# Designing a minibinder for a tail terminator

The target is a tail terminator protein from Kibdelosporangium, or possibly one domain of it. Its site combines a face of β-strands with neighbouring loops.

Target sequence: MVTQWPVVVMPDPTQLLIDLLSAHPQLPARLSGKVSSELPPDFPEGLPRLQVRAVPGAGARPVKIRVGQTAFDLNSYAVTVDEAEHNGRIVAAIVQSLVGKSTANGGIVDVEVTEPFPIPDVTTAERWVIPAIIAYRPI

The starting binder is helical and has 84 residues: HREHERERERREKLRGEVRGLMDELIDFYSYGLPEEEGKELLSEAKKLAEENGVDVSDVKVEEVVKSRELMYDFLTILRDMARQ

Structure prediction before any mutation:
Amino acid sequence: MVTQWPVVVMPDPTQLLIDLLSAHPQLPARLSGKVSSELPPDFPEGLPRLQVRAVPGAGARPVKIRVGQTAFDLNSYAVTVDEAEHNGRIVAAIVQSLVGKSTANGGIVDVEVTEPFPIPDVTTAERWVIPAIIAYRPI
Amino acid sequence: HREHERERERREKLRGEVRGLMDELIDFYSYGLPEEEGKELLSEAKKLAEENGVDVSDVKVEEVVKSRELMYDFLTILRDMARQ
């Protein structure tokens, strides 16, 4: 019996992560409204900030029916090293807590977060990187 | 004023190149990409530094690719070059 050939459109994993991070009650208050995939044109103004940057190909697997996987470098930017690290460690903990959380567009099936580390930035911002692999599904 | 515009344009281009290389190197360290790809990226970055008059003759790609501390030091050199 064939009544229809429905397609399942996978959610945008970058926007899914941004939405879940932005809505988390423990997100540092100074990051409120400052979680995005793109850096603003006036960066490094407006610190602190969290960038959600997908890493193409790394950690990726062939899309299974209804389960995708995407790797990210989450960049915690701040004026000081201490704030960048503090925010980064909180963000890492928040990401680990997202298993089973959803938006209207999709849900997190699994996460893998590795130890955050500092890296120099070409601007005056201090930068801490939180590597995270996210498995996700449509709703 | 044309000289100032050309100098600003060169610095902005260099800063973009450095950011791109740093992002690729960060991906290398975040996700364990093949060591040969890391060496190629480091060699490209070393060549960029040399083209901009920075002495990196003592930077050994084979050692930097294996050491986060040496990588941080090298990236700091690139950052300082790009911020001049």

All structures and binding outcomes here are computed, and none comes from an experiment. Mutations are always in the binder, and each variant is compared with the template, the best design so far.

## 1. What does Arg79 to Trp do?

Arg79, on helix 4, rests against the target's loop residues Asp121 and Val122. The predicted effect is strongly negative. No reliable binding pose emerges, perhaps because this spot suits a polar side chain better than a bulky ring.

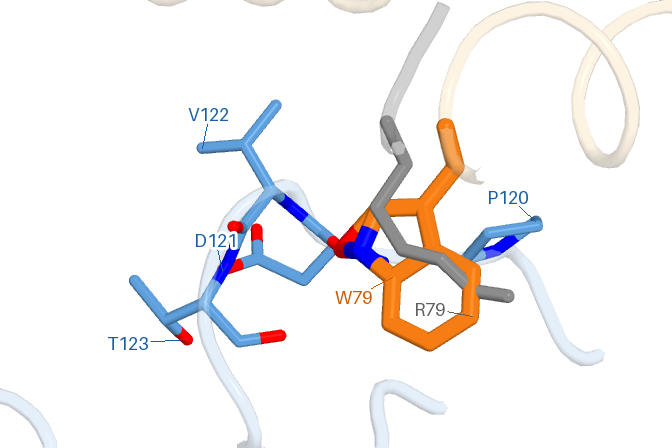
Arg79 to Trp, with the old side chain gray, the new one orange and target residues Pro120 through Thr123 blue. Throughout, dashed lines are the polar contacts of just the one model drawn; the text goes by what most predictions agree on, which may be fewer bonds.

## 2. What follows from Met22 to Lys, Asp23 to Glu and Tyr72 to Arg?

On helix 1, Met22 touches target Pro120, while Asp23 meets target Arg53 and forms a salt bridge with Arg127. Tyr72, on helix 4, covers target Pro118, Ile119 and Pro120. Together the mutations have a large negative predicted effect. The binder cannot be placed with confidence, possibly because two new charges face a nonpolar stretch.

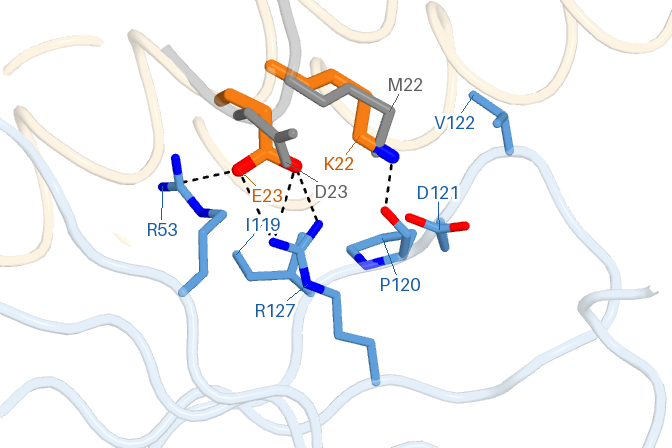
Met22 to Lys and Asp23 to Glu, near target Arg53, Pro120 and Arg127.

## 3. What about Met22 to Lys, Leu75 to Phe and Thr76 to Gln?

Met22 and Leu75 both meet target Pro120, which Thr76 only grazes; Leu75 also reaches target Ile119. The prediction is strongly negative, again without a dependable pose. Lys22, shared with the previous variant, is a suspect but is never tested alone.

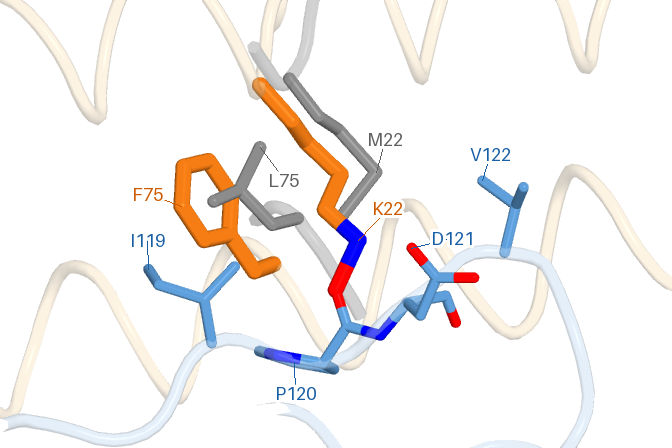
Met22 to Lys and Leu75 to Phe, beside target Ile119 through Val122.

## 4. How does Asp23 to Lys fare?

This reverses a charge that faces target Arg53 and Arg127. The predicted effect is neutral, and the template stays. Lys23 just brushes target Arg53, and binder positions 19 and 23 both lose their salt bridges, suggesting that neither bridge is essential.

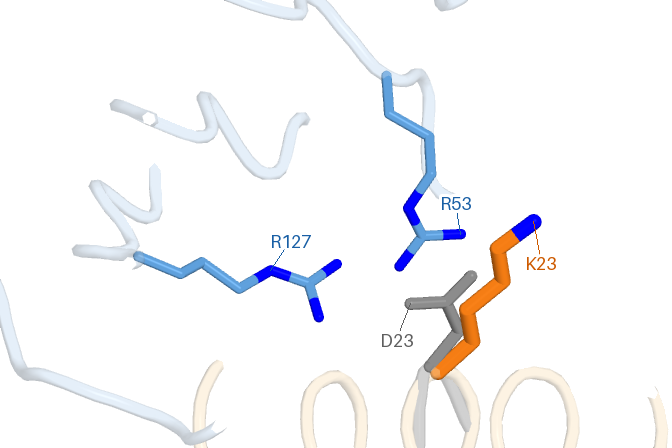
Asp23 to Lys, with target Arg53 and Arg127.

## 5. What comes of Val18 to Leu, Leu75 to Tyr and Thr76 to Val?

Val18, on helix 1, touches target Val122, while Leu75 and, faintly, Thr76 meet target Pro120. Predicted binding is essentially unchanged. Leu18 makes only light contact, but Tyr75 still covers target Ile119 and Pro120, so a ring appears to fit there.

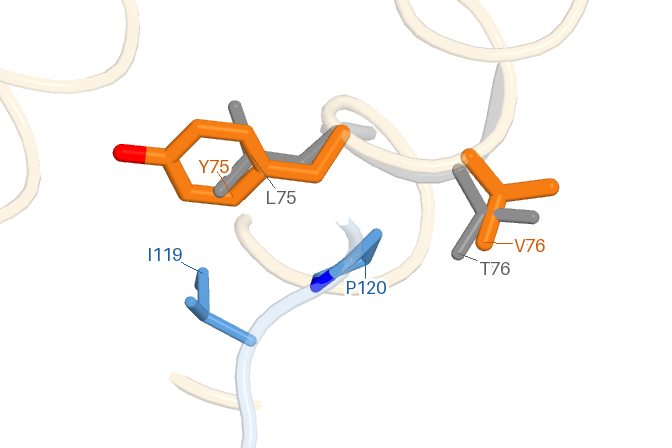
Leu75 to Tyr and Thr76 to Val, beside target Ile119 and Pro120.

## 6. What do Ile26 to Ala, Thr76 to Ser and Ala82 to Val do?

Ile26, on helix 1, lies against target Ile119 and Val129. On helix 4, Thr76 skims target Pro120 and Ala82 has no lasting contact. The predicted effect is strongly positive, and this variant becomes the template.

Ala26 and Ser76 touch the target only lightly. Binder Val82 and Met22 now reach target Val122, and binder Met71 meets target Phe117 and Ile119. A smaller residue at 26 may let the helices settle while valine adds nonpolar contact, though the mutations' contributions cannot be separated.

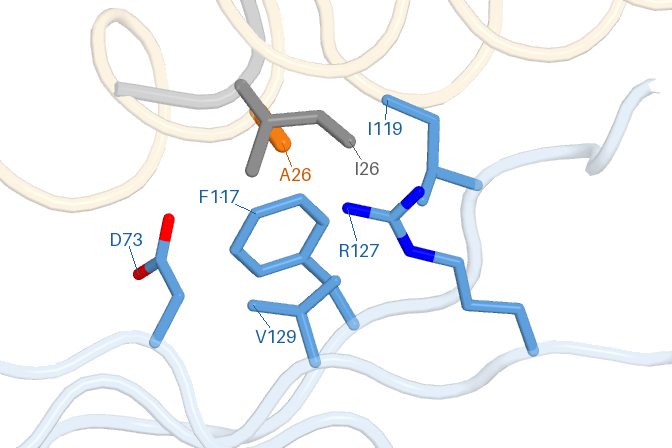
Ile26 to Ala, among target Asp73, Phe117, Ile119 and Val129.

## 7. What happens with Glu44 to Lys?

Glu44, on helix 2, makes no stable contact with the target. The predicted effect is positive, so Lys44 joins the template. It also stays off the interface, although binder Arg68 gains a hydrogen bond to the backbone of target Glu115. Direct contacts at 44 do not explain the gain; longer-range electrostatics might.

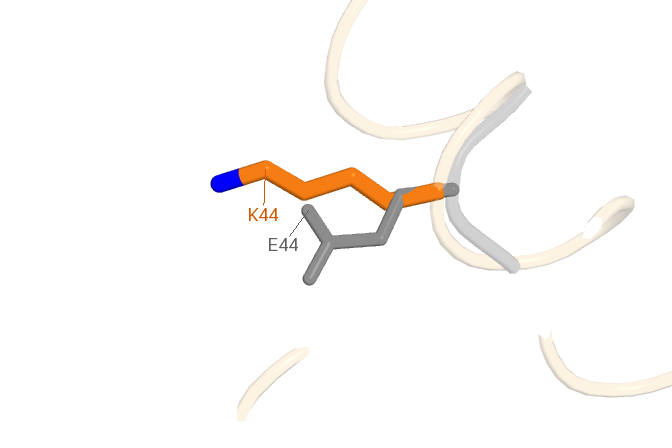
Glu44 to Lys, with no target residue close enough to draw.

## 8. How do Arg19 to Ile, Tyr29 to Asp and Tyr31 to Phe fare?

All sit on helix 1. Arg19 pairs with target Asp121 and touches Val122, and Tyr29 meets target Phe117. Tyr31 nestles among target Val55, Ala58, Ala71, Phe72, Pro131 and Ile133, hydrogen bonding to the backbone of Phe72 and Ala132.

The prediction comes out negative. Phe31 keeps the packing but lacks the hydroxyl for those bonds, Ile19 loses the salt bridge, and Asp29 puts a charge against target Phe117. Any of these could contribute.

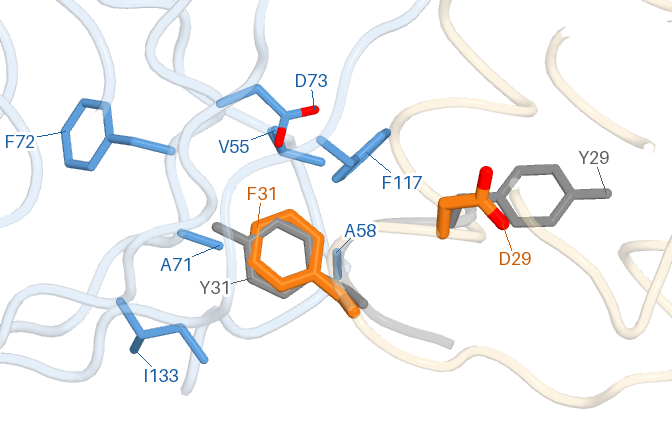
Tyr31 to Phe and Tyr29 to Asp, with target residues including Val55, Phe72 and Phe117.

## 9. What about Leu75 to Phe, Arg79 to Asn and Arg83 to Lys?

These helix 4 residues line the target's loop: Leu75 on its Ile119 and Pro120, Arg79 on its Pro120 and Asp121, and Arg83 lightly on its Val122. The net predicted effect is neutral. Phe75 loses steady contact, but Asn79 hydrogen bonds to the backbone of target Asp121 and Lys83 meets target Val122 and Thr123. Gains may offset losses.

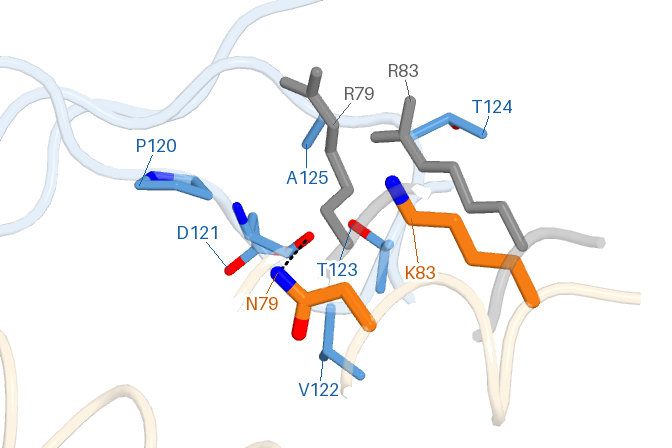
Arg79 to Asn and Arg83 to Lys, along target Pro120 through Ala125.

## 10. What does Tyr29 to Phe do?

Tyr29 leans on target Phe117. Removing its hydroxyl has a negative predicted effect. The ring keeps its contact, but binder Met71 leaves target Phe117 and Ile119, and binder Arg68 loses its hydrogen bond. The hydroxyl may indirectly help position helix 4.

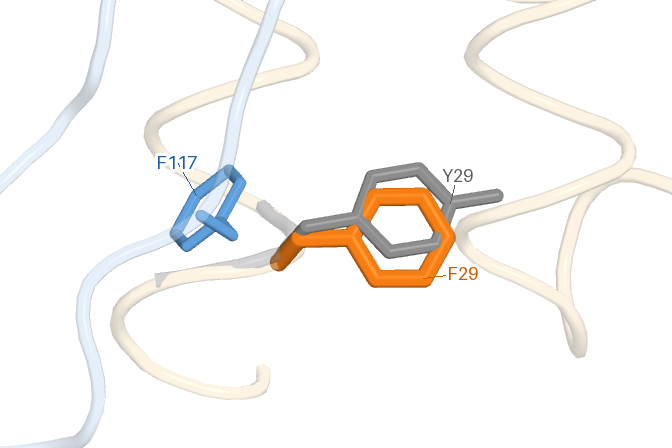
Tyr29 to Phe, beside target Phe117.

## 11. How does Arg79 to Ile fare?

Arg79 lies against target Pro120 and Asp121. Here the predicted effect is strongly negative. Ile79 touches both and adds Val122, yet binder Met22 loses target Asp121 and Val122, and binder Arg68 loses its hydrogen bond. Taken with the tryptophan and asparagine variants, this suggests a preference for polarity at 79.

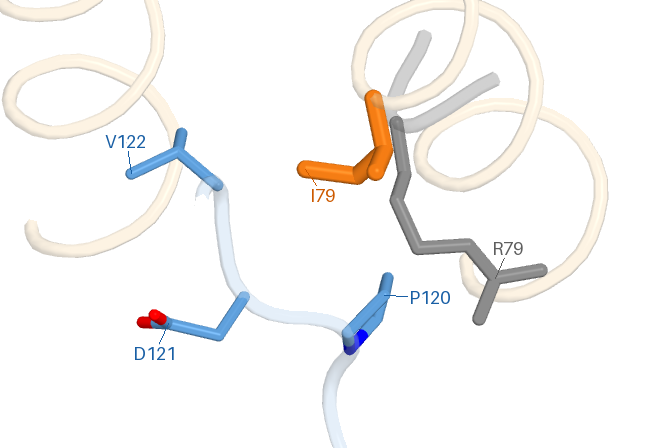
Arg79 to Ile, with target Pro120, Asp121 and Val122.

## 12. What follows from Arg15 to Lys, Met22 to Phe and Tyr72 to Phe?

Arg15, on helix 1, touches target Val122. Met22 spans target Pro120 through Val122, and Tyr72 spans target Pro118 through Pro120. The prediction hardly moves. Each replacement keeps the same partners, probably because it preserves the charge or nonpolar surface.

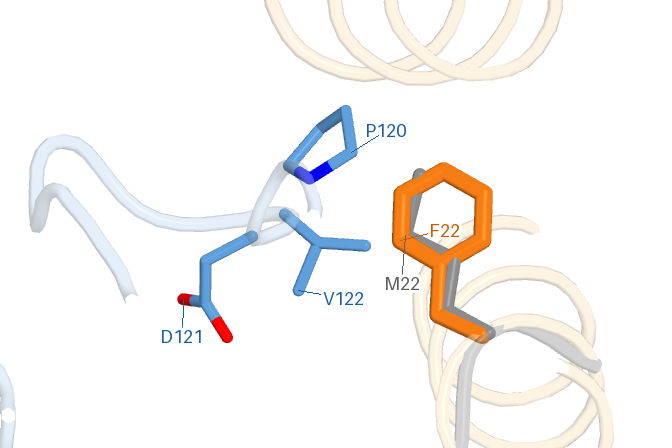
Met22 to Phe, beside target Pro120, Asp121 and Val122.

## 13. What happens with Ser76 to Gly?

Ser76 only grazes target Pro120. The mutation is predicted to be neutral. Glycine makes the same faint contact, so the serine side chain seems to contribute little.

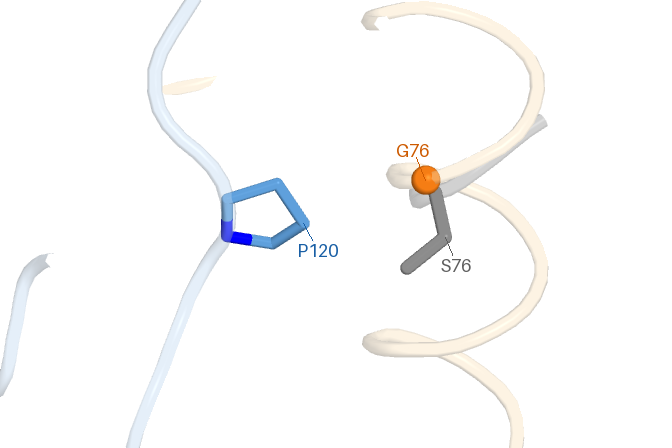
Ser76 to Gly, near target Pro120.

## 14. What comes of Ser30 to Asn?

Ser30, on helix 1, hydrogen bonds to target Asp73 and touches Pro131. A large negative effect is predicted. Asn30 keeps both contacts and reaches target Phe117, but binder Tyr29 loses that ring, binder Tyr31 stops packing against target Phe72, and binder Arg68 loses its hydrogen bond. The larger side chain probably crowds its neighbours.

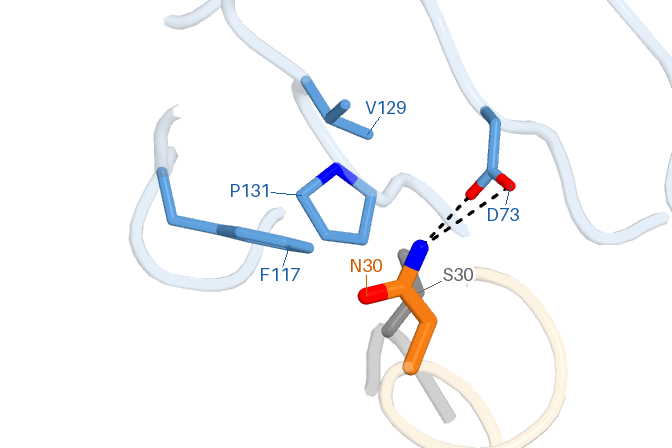
Ser30 to Asn, among target Asp73, Phe117, Val129 and Pro131.

## 15. What do Arg19 to His, Ser76 to Gly and Arg83 to Leu do?

Arg19 pairs with target Asp121 and touches Val122, while Ser76 and Arg83 brush the same loop. No appreciable effect is predicted. His19 keeps target Val122 without the salt bridge, and binder Val82 loses its contact. In possible compensation, Leu83 meets target Thr123 and binder Arg79 hydrogen bonds to the backbone of target Ala125.

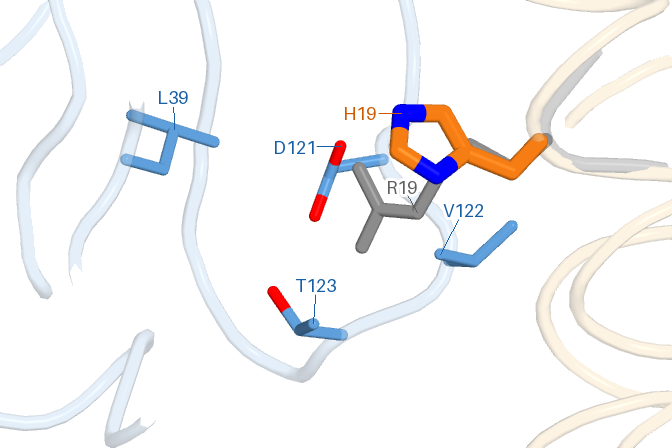
Arg19 to His, with target Leu39, Asp121, Val122 and Thr123.

## 16. How does Tyr72 to Phe fare alone?

Tyr72 covers target Pro118, Ile119 and Pro120. The predicted effect is neutral. The phenylalanine covers the same residues, which suggests that the hydroxyl is dispensable here.

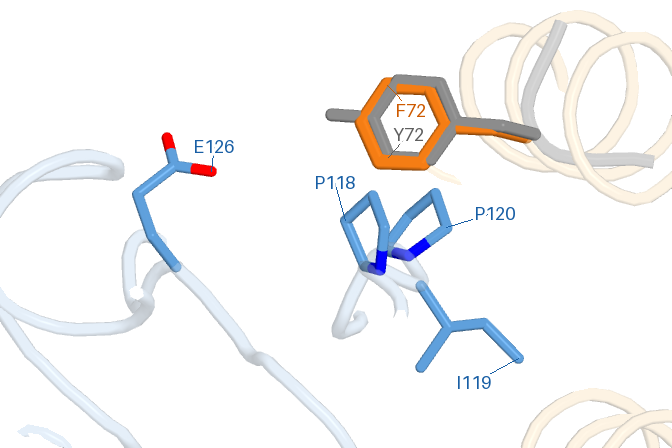
Tyr72 to Phe, with target Pro118, Ile119, Pro120 and Glu126.

## What does this target want from a binder?

The best design is variant 7, carrying Ile26 to Ala, Glu44 to Lys, Thr76 to Ser and Ala82 to Val. Relative to the start, the predicted effect is strongly positive, and the interface is modelled with confidence.

Final sequence: HREHERERERREKLRGEVRGLMDELADFYSYGLPEEEGKELLSKAKKLAEENGVDVSDVKVEEVVKSRELMYDFLSILRDMVRQ

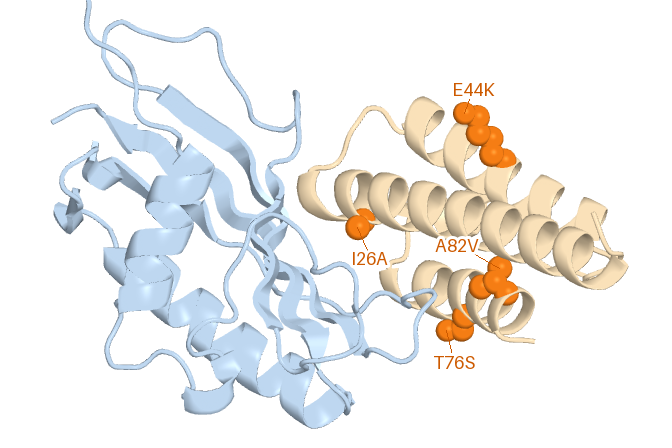
The final complex, with the target pale blue, the binder pale orange and the side chains changed from the start as orange spheres.

Helices 1 and 4 carry the interface. Against the target's strands, the predictions favor a small hydrogen-bonding serine at binder position 30 and probably tyrosine at 31, which both packs and bonds to the backbone. Binder Asp27 pairs with target Arg53 but is never varied.

Along the target's loop from Phe117 to Val122, they favor tyrosine at binder position 29, largely nonpolar side chains at 22, 71, 72 and 75, and a polar one at 79. Binder Ala26, Ser76 and Val82 are favored as a set, and Lys44 helps from outside the interface.

The predictions argue against tryptophan or isoleucine at 79, asparagine at 30, phenylalanine at 29 and, less certainly, lysine at 22.